Side-chain substitutions in a nanobody against CsoR

Our target was the copper-sensing transcriptional repressor CsoR, from Bacillota.

Target sequence: MKANHKQISRYIQIARGQLDGVLKMIENDEYCVDVSNQILATISLLKKANTEILSAHLTNCFRECPSSELEEKVDEIKKLIDRMTI

Starting nanobody, numbered sequentially along the chain: QVQLVESGGGMVQPGGSLRLSCAASGFTISDAFTHWVRRAPGKGPEWVSTISRGKGNTYYADSVKGRFTISRDNAKNTLYLQMNSLKPEDTALYYCAKSSFPFPILADPSIYWGQGTQVTVSS

Co-folded model of the target and the binder:
């Protein structure tokens, strides 16, 4: 992975803490909209982490991939983008 | 406009108690999630406690659970932190904060902060 490992791990660790918070909110019967908003905040953070992973991969493909591998790497990214839109 | 003004800090010996207050204006305190966050010298911010809007469920960091109690007085529009069995590790600048959701990322620019009140625990 060409993305910064410490930065990505930090985003994932924060997201884990947010999900632990959601579980505690469910245990305490918090208002459903507040639970939903917390879930959406976690989704946004995970999307940010995923975008940074893909952005770094794409940048590396254009800088350092041999031309014989470039088409394969682009196809990998296309498949991932399709999955994000579904 | 939203304002949060902390008070009640000071010097106390280990094992002592303090009660922090946070006077809120520009919003109704029971309509928001409100928090205590502390920053020890040379350290980053550490979440301490949260009270939910509405019915006011309370949440605590493990490091303070059983010793600290968050509460609010809706008539005075004021948040409190009762701190008992204080330890030197509790020495920090204590901030009151307001957010629209219960567990915000502390770097989130949408959080409203007070100026802080100093708590010093030393023998």
């Amino acid at each position: 992975m060409k993305a910064n490992h410490k930065q990505i791990s930090r985003y994932i660790q924060i997201a884990r803490g947010q999900l632990d918070g959601v579980l505690k909110m469910i245990e305490n019967d918090e208002y459903c909209v507040d639970v939903s908003n917390q879930i959406l905040a976690t989704i946004s953070l995970l999307k940010k982490a995923n975008t940074e992973i893909l952005s770094a991969h794409l940048t590396n493909c254009f800088r350092e991939c041999p031309s014989s591998e470039l088409e394969e790497k682009v196809d990998e990214i296309k498949k991932l983008i399709d999955r994000m839109t579904i | 406009q939203v304002q949060l003004v902390e008070s009640g800090g000071g010097m106390v010996q280990p094992g002592g108690s303090l009660r922090l207050s946070c006077a809120a204006s520009g919003f109704t305190i029971s309509d928001a999630f409100t928090h205590w966050v502390r920053r020890a010298p040379g350290k980053g911010p550490e979440w301490v406690s949260t009270i939910s809007r509405g019915k006011g469920n309370t949440y605590y960091a493990d490091s303070v659970k059983g010793r600290f109690t968050i509460s609010r007085d809706n008539a005075k529009n004021t948040l409190y932190l009762q701190m008992n069995s204080l330890k030197p590790e509790d020495t920090a600048l204590y901030y009151c904060a307001k957010s629209s959701f219960p567990f915000p990322i502390l770097a989130d620019p949408s959080i409203y902060w007070g100026q802080g009140t100093q708590v010093t625990v030393s023998s």

All structures and binding effects here were computed, not measured.

We begin with Lys55→His + Tyr59→His, in the binder's CDR2. Lys55 formed a salt bridge with target Asp29 and hydrogen bonds to the nearby backbone, while Tyr59 lay against target Lys24, Asn28 and Glu30, hydrogen-bonding to the last. Were the binder to take on both, the predicted result would be weaker binding. The mutant could not be placed reliably, and neither substitution could be blamed alone.

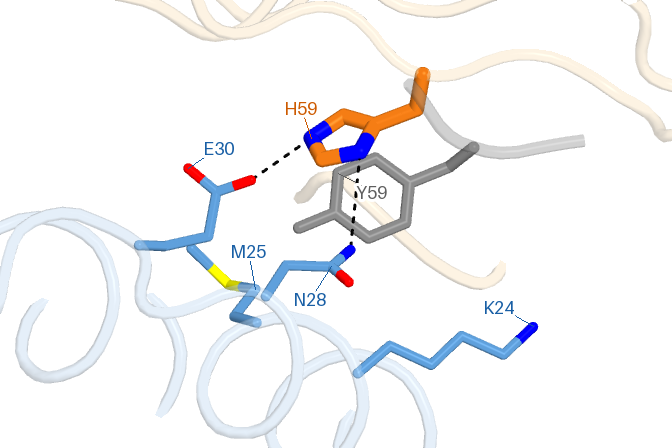
Tyr59→His, with the old side chain gray, the new one orange, and target Lys24, Met25, Asn28 and Glu30 blue. In every panel, a dashed line is a polar contact in that particular model; some don't hold up in repeat predictions, and the text doesn't count them.

Arg53→Tyr replaced the CDR2 arginine that paired with target Asp34. It was expected to lower affinity. No dependable pose emerged, but a neutral tyrosine cannot form that salt bridge, which may explain the loss.

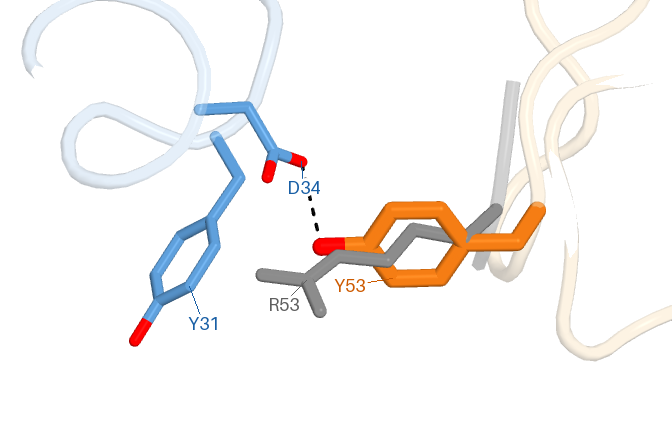
Arg53→Tyr beside target Tyr31 and Asp34.

Next door, binder Ser52 hydrogen-bonded to target Glu30. The Ser52→Tyr mutant, modelled with the target, was seemingly a weaker binder. Its placement was uncertain, though a large ring might crowd a site that suited serine.

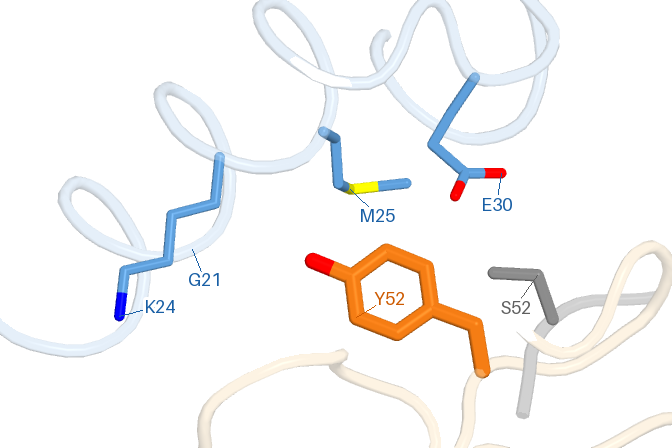
Ser52→Tyr with target Gly21, Lys24, Met25 and Glu30.

Lys55→His + Tyr59→Thr again altered the binder's partners for target Asp29 and Glu30. Adopting this pair would, by prediction, cost binding. The new contacts were unclear, but losing a dependable positive charge, an aromatic ring or both could be responsible.

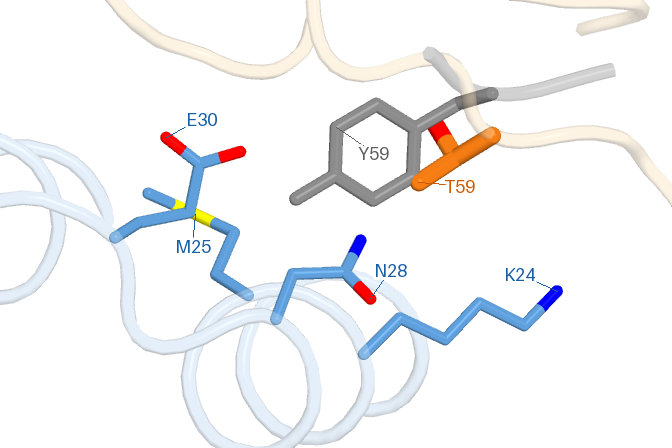
Tyr59→Thr with target Lys24, Met25, Asn28 and Glu30.

Tyr59→Asn + Pro102→Ala changed that same tyrosine along with a CDR3 proline resting against target Met25 and Gln38. The combination was expected to reduce affinity. Without a trustworthy structure, the contacts offered no explanation.

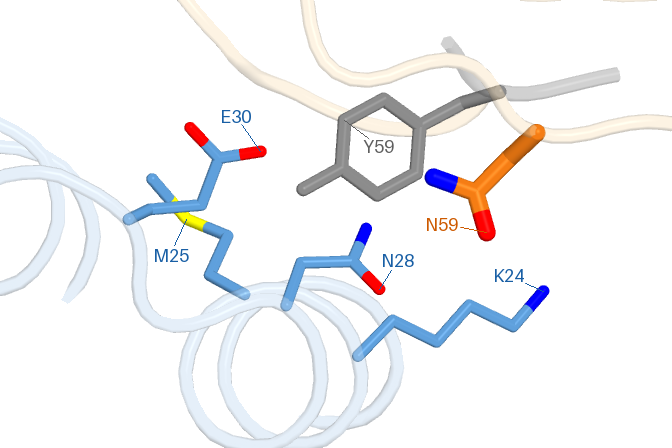
Tyr59→Asn with target Lys24, Met25, Asn28 and Glu30.

Arg53→Glu reversed the charge facing target Asp34. As modelled, this mutant seemed to bind more weakly, so the starting design remained the running best. The pose was unresolved. Two acids might repel, but what this shared with the tyrosine mutant was the removal of Asp34's positive partner.

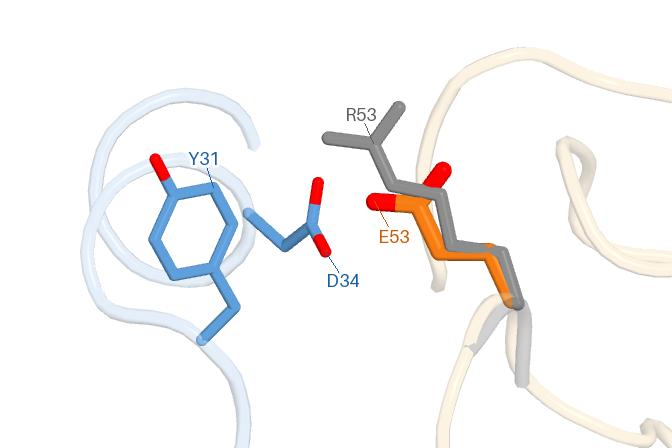
Arg53→Glu, laid onto the earlier design's pose, beside target Tyr31 and Asp34.

Now consider Ile105→Asp + Ala107→Asp, in CDR3. Ile105 touched target Ile14 and Leu45, while Ala107 had no steady contact. Were the binder to accept both, the predicted result would be improved binding, and this mutant became the running best. Asp105 kept only the Ile14 contact, and Asp107 formed a salt bridge with target Arg10. That pairing plausibly outweighed the packing lost here and between binder Asn57 and target Asn28, although the two substitutions were not separated.

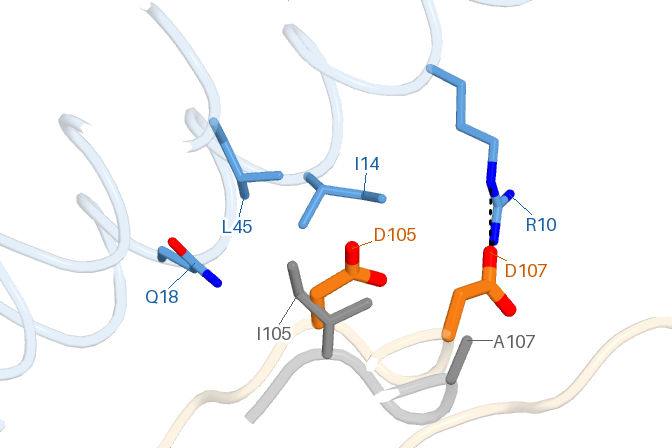
Ile105→Asp + Ala107→Asp with target Arg10, Ile14, Gln18 and Leu45.

On that background, Asp105→Leu returned a hydrophobic side chain to the spot beside target Ile14. It was expected to lower affinity. Leucine reached both Ile14 and Leu45 on the target, yet binder Asp107 lost its bridge to Arg10. We can infer that position 105 may influence how the loop presents that charge, so extra hydrophobic contact need not help.

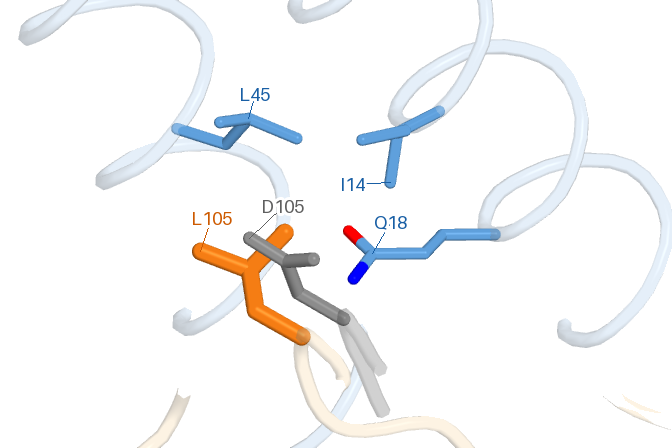
Asp105→Leu with target Ile14, Gln18 and Leu45.

Tyr59→Asn then came alone, removing a ring that now lay across target Lys24, Met25, Asn28 and Glu30. In the model, this mutant seemed a far weaker binder. No reliable pose was found, but asparagine is probably too short to cover that surface and still hydrogen-bond to Glu30.

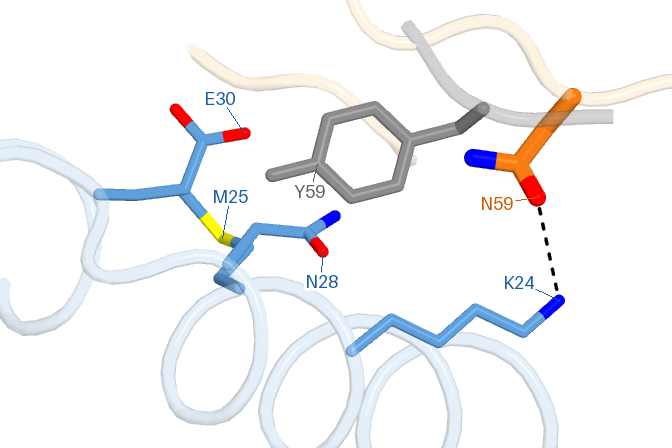
Tyr59→Asn beside target Lys24, Met25, Asn28 and Glu30.

Phe33→His + Tyr59→His changed the same tyrosine and a CDR1 ring leaning on target Asp34. Together they would be predicted to weaken binding. His33 still touched Asp34, while His59 kept the Glu30 hydrogen bond but packed against target Lys24 alone. Binder Ser52, Lys55 and Asn57 also lost hydrogen bonds, suggesting a loosened CDR2, though either substitution could have contributed.

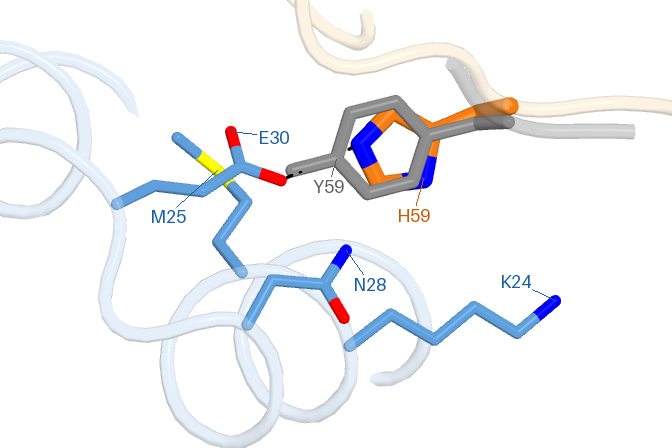
Tyr59→His beside target Lys24, Met25, Asn28 and Glu30.

Ser100→Glu + Asp105→Ile altered a CDR3 serine with no steady partner and the aspartate next to target Ile14. Affinity was expected to fall. Glu100 found no partner either, and Ile105 touched target Leu45 instead. As with leucine at 105, the bridge from binder Asp107 to target Arg10 disappeared, a possible common cause.

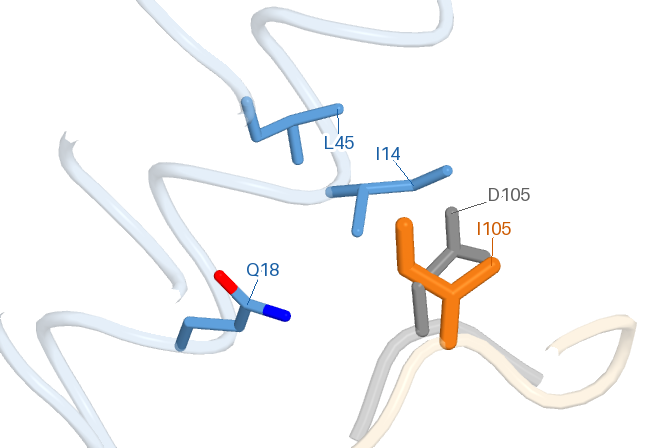
Asp105→Ile with target Ile14, Gln18 and Leu45.

Asn57→Arg + Pro104→Ser spanned CDR2 and CDR3. Asn57 hydrogen-bonded to target Glu30 and the Asn28 backbone, whereas Pro104 only grazed target Gln18. The modelled mutant appeared to bind much more weakly. It could not be positioned with confidence, so arginine's bulk and a more flexible CDR3 both remained possible reasons.

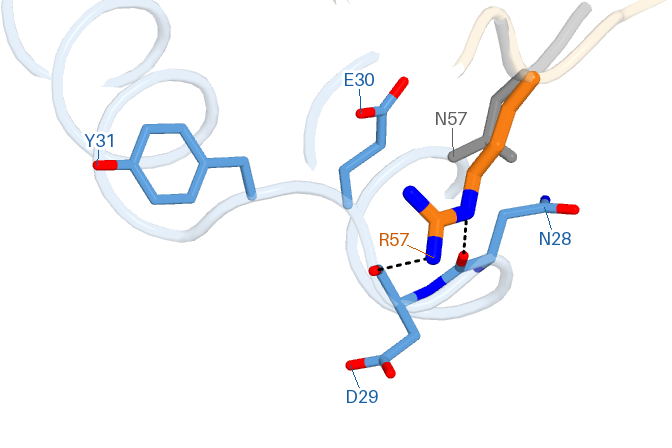
Asn57→Arg with target Asn28, Asp29, Glu30 and Tyr31.

Tyr59→Thr, by itself, shortened the side chain spanning target Lys24, Met25, Asn28 and Glu30. Were the binder to carry it, the predicted loss of binding would be large. The geometry was uncertain, but a hydroxyl apparently did not suffice without tyrosine's reach and broad ring.

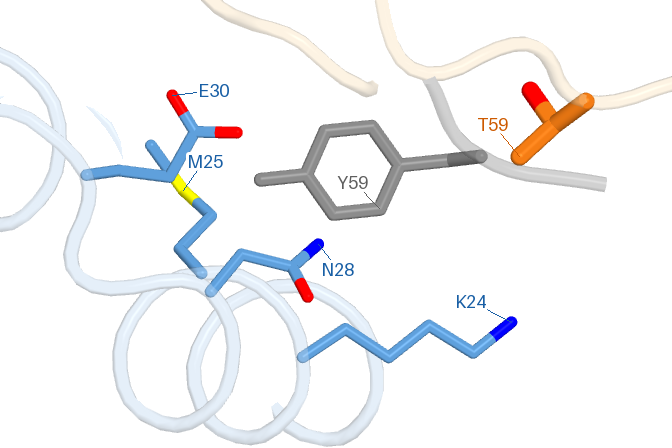
Tyr59→Thr beside target Lys24, Met25, Asn28 and Glu30.

Thr58→Gln changed the adjacent CDR2 residue, which merely brushed target Asn28. It was expected to leave affinity about the same and was not kept. Gln58 made no lasting contact, consistent with a position that contributed little.

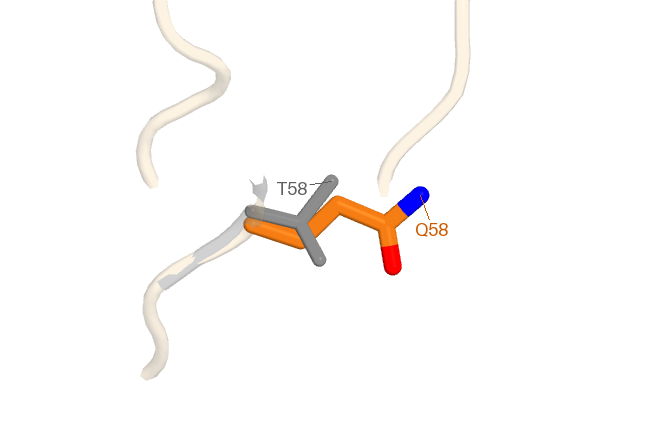
Thr58→Gln, with no target residue close enough to be drawn.

Back in CDR3, Phe101→Leu replaced a ring lying against target Asn37, Gln38 and Ala41. Modelled in the complex, this mutant seemed a stronger binder and became the running best. Leu101 retained only the Asn37 contact, so the contacts did not explain the gain. Perhaps a smaller side chain fitted more easily against the helix.

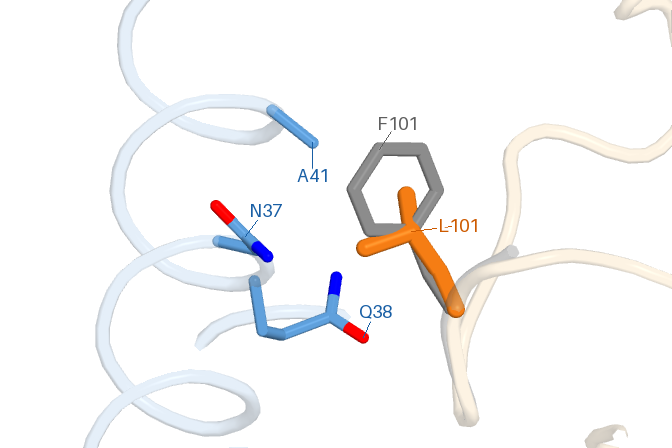
Phe101→Leu with target Asn37, Gln38 and Ala41.

Pro102→Ala followed on its own, at a proline then touching target Met25. This substitution would be predicted to improve binding, and it was carried forward. Ala102 kept that contact and added a backbone hydrogen bond to target Gln38. Binder Leu101 also reached Gln38, and Tyr59 gained a hydrogen bond to target Asn28. Replacing proline frees a backbone NH and relaxes the loop, either of which may have helped. The earlier loss alongside Tyr59→Asn therefore probably reflected the missing tyrosine.

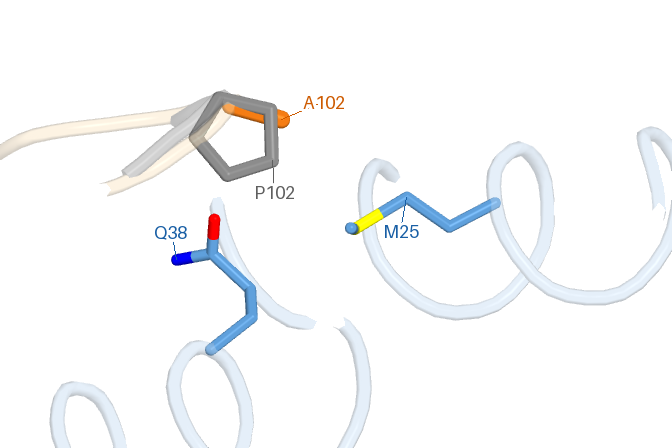
Pro102→Ala with target Met25 and Gln38.

Lys55→Asn removed the lysine that paired with target Asp29 and bonded to the backbone of Asn28 and Asp29. Affinity was expected to stay about level, and the running best stood. Asn55 hydrogen-bonded to target Glu30 instead, possibly compensating, although binder Asn57 lost its packing against Asn28.

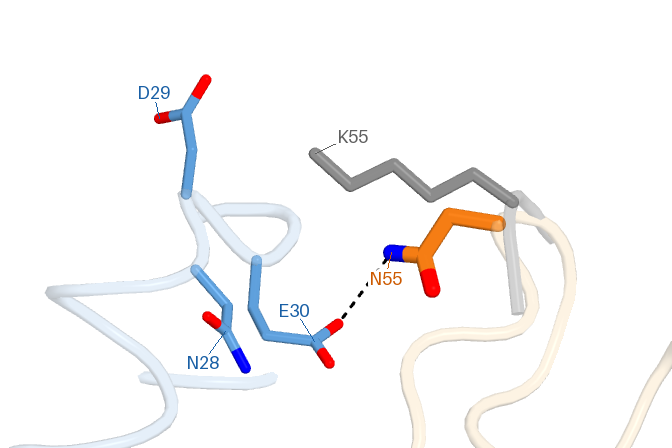
Lys55→Asn with target Asn28, Asp29 and Glu30.

Asn57→Glu put an acid where the binder touched and hydrogen-bonded to target Asn28 and Glu30. As modelled, it seemed no different in binding and was not retained. Glu57 rested against both residues without the hydrogen bonds, suggesting those bonds were dispensable.

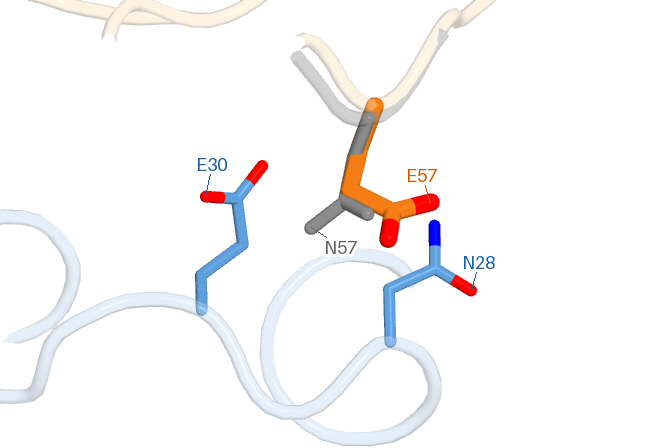
Asn57→Glu with target Asn28 and Glu30.

The best design overall thus carried Phe101→Leu + Pro102→Ala + Ile105→Asp + Ala107→Asp. It was predicted to bind far better than the start, with moderate confidence in its modelled interface.

Final sequence: QVQLVESGGGMVQPGGSLRLSCAASGFTISDAFTHWVRRAPGKGPEWVSTISRGKGNTYYADSVKGRFTISRDNAKNTLYLQMNSLKPEDTALYYCAKSSLAFPDLDDPSIYWGQGTQVTVSS

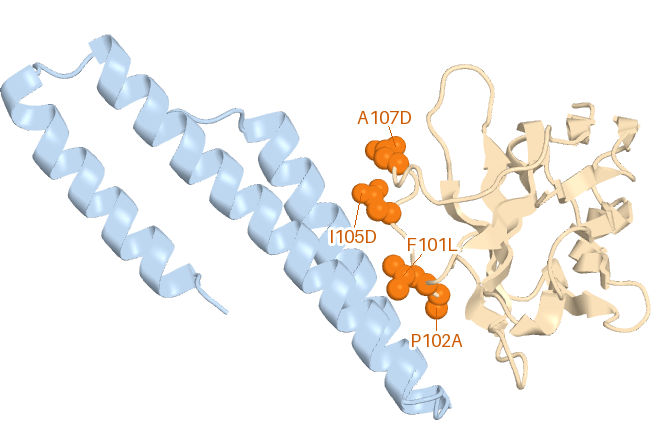
The final complex, with the target pale blue, the binder pale orange and the side chains that differ from the start as orange spheres.

So what did this target want from a binder? In CDR2, the predictions favored tyrosine at 59 to cover target Lys24, Met25, Asn28 and Glu30, a positive arginine at 53 facing target Asp34, and a small hydrogen-bonding serine at 52. Binder positions 55, 57 and 58 each tolerated the one substitution tried there alone.

In CDR3, they favored leucine at 101 and alanine at 102 near target Gln38, beside the untested binder Phe103, which lay against target Gly21, Met25 and Gln38. They also favored aspartates together at 105 and 107, the latter pairing with target Arg10. They argued against shrinking binder Tyr59, removing the positive charge at 53, putting a bulky ring at 52, or seeking hydrophobic contact at 105 at the expense of that salt bridge.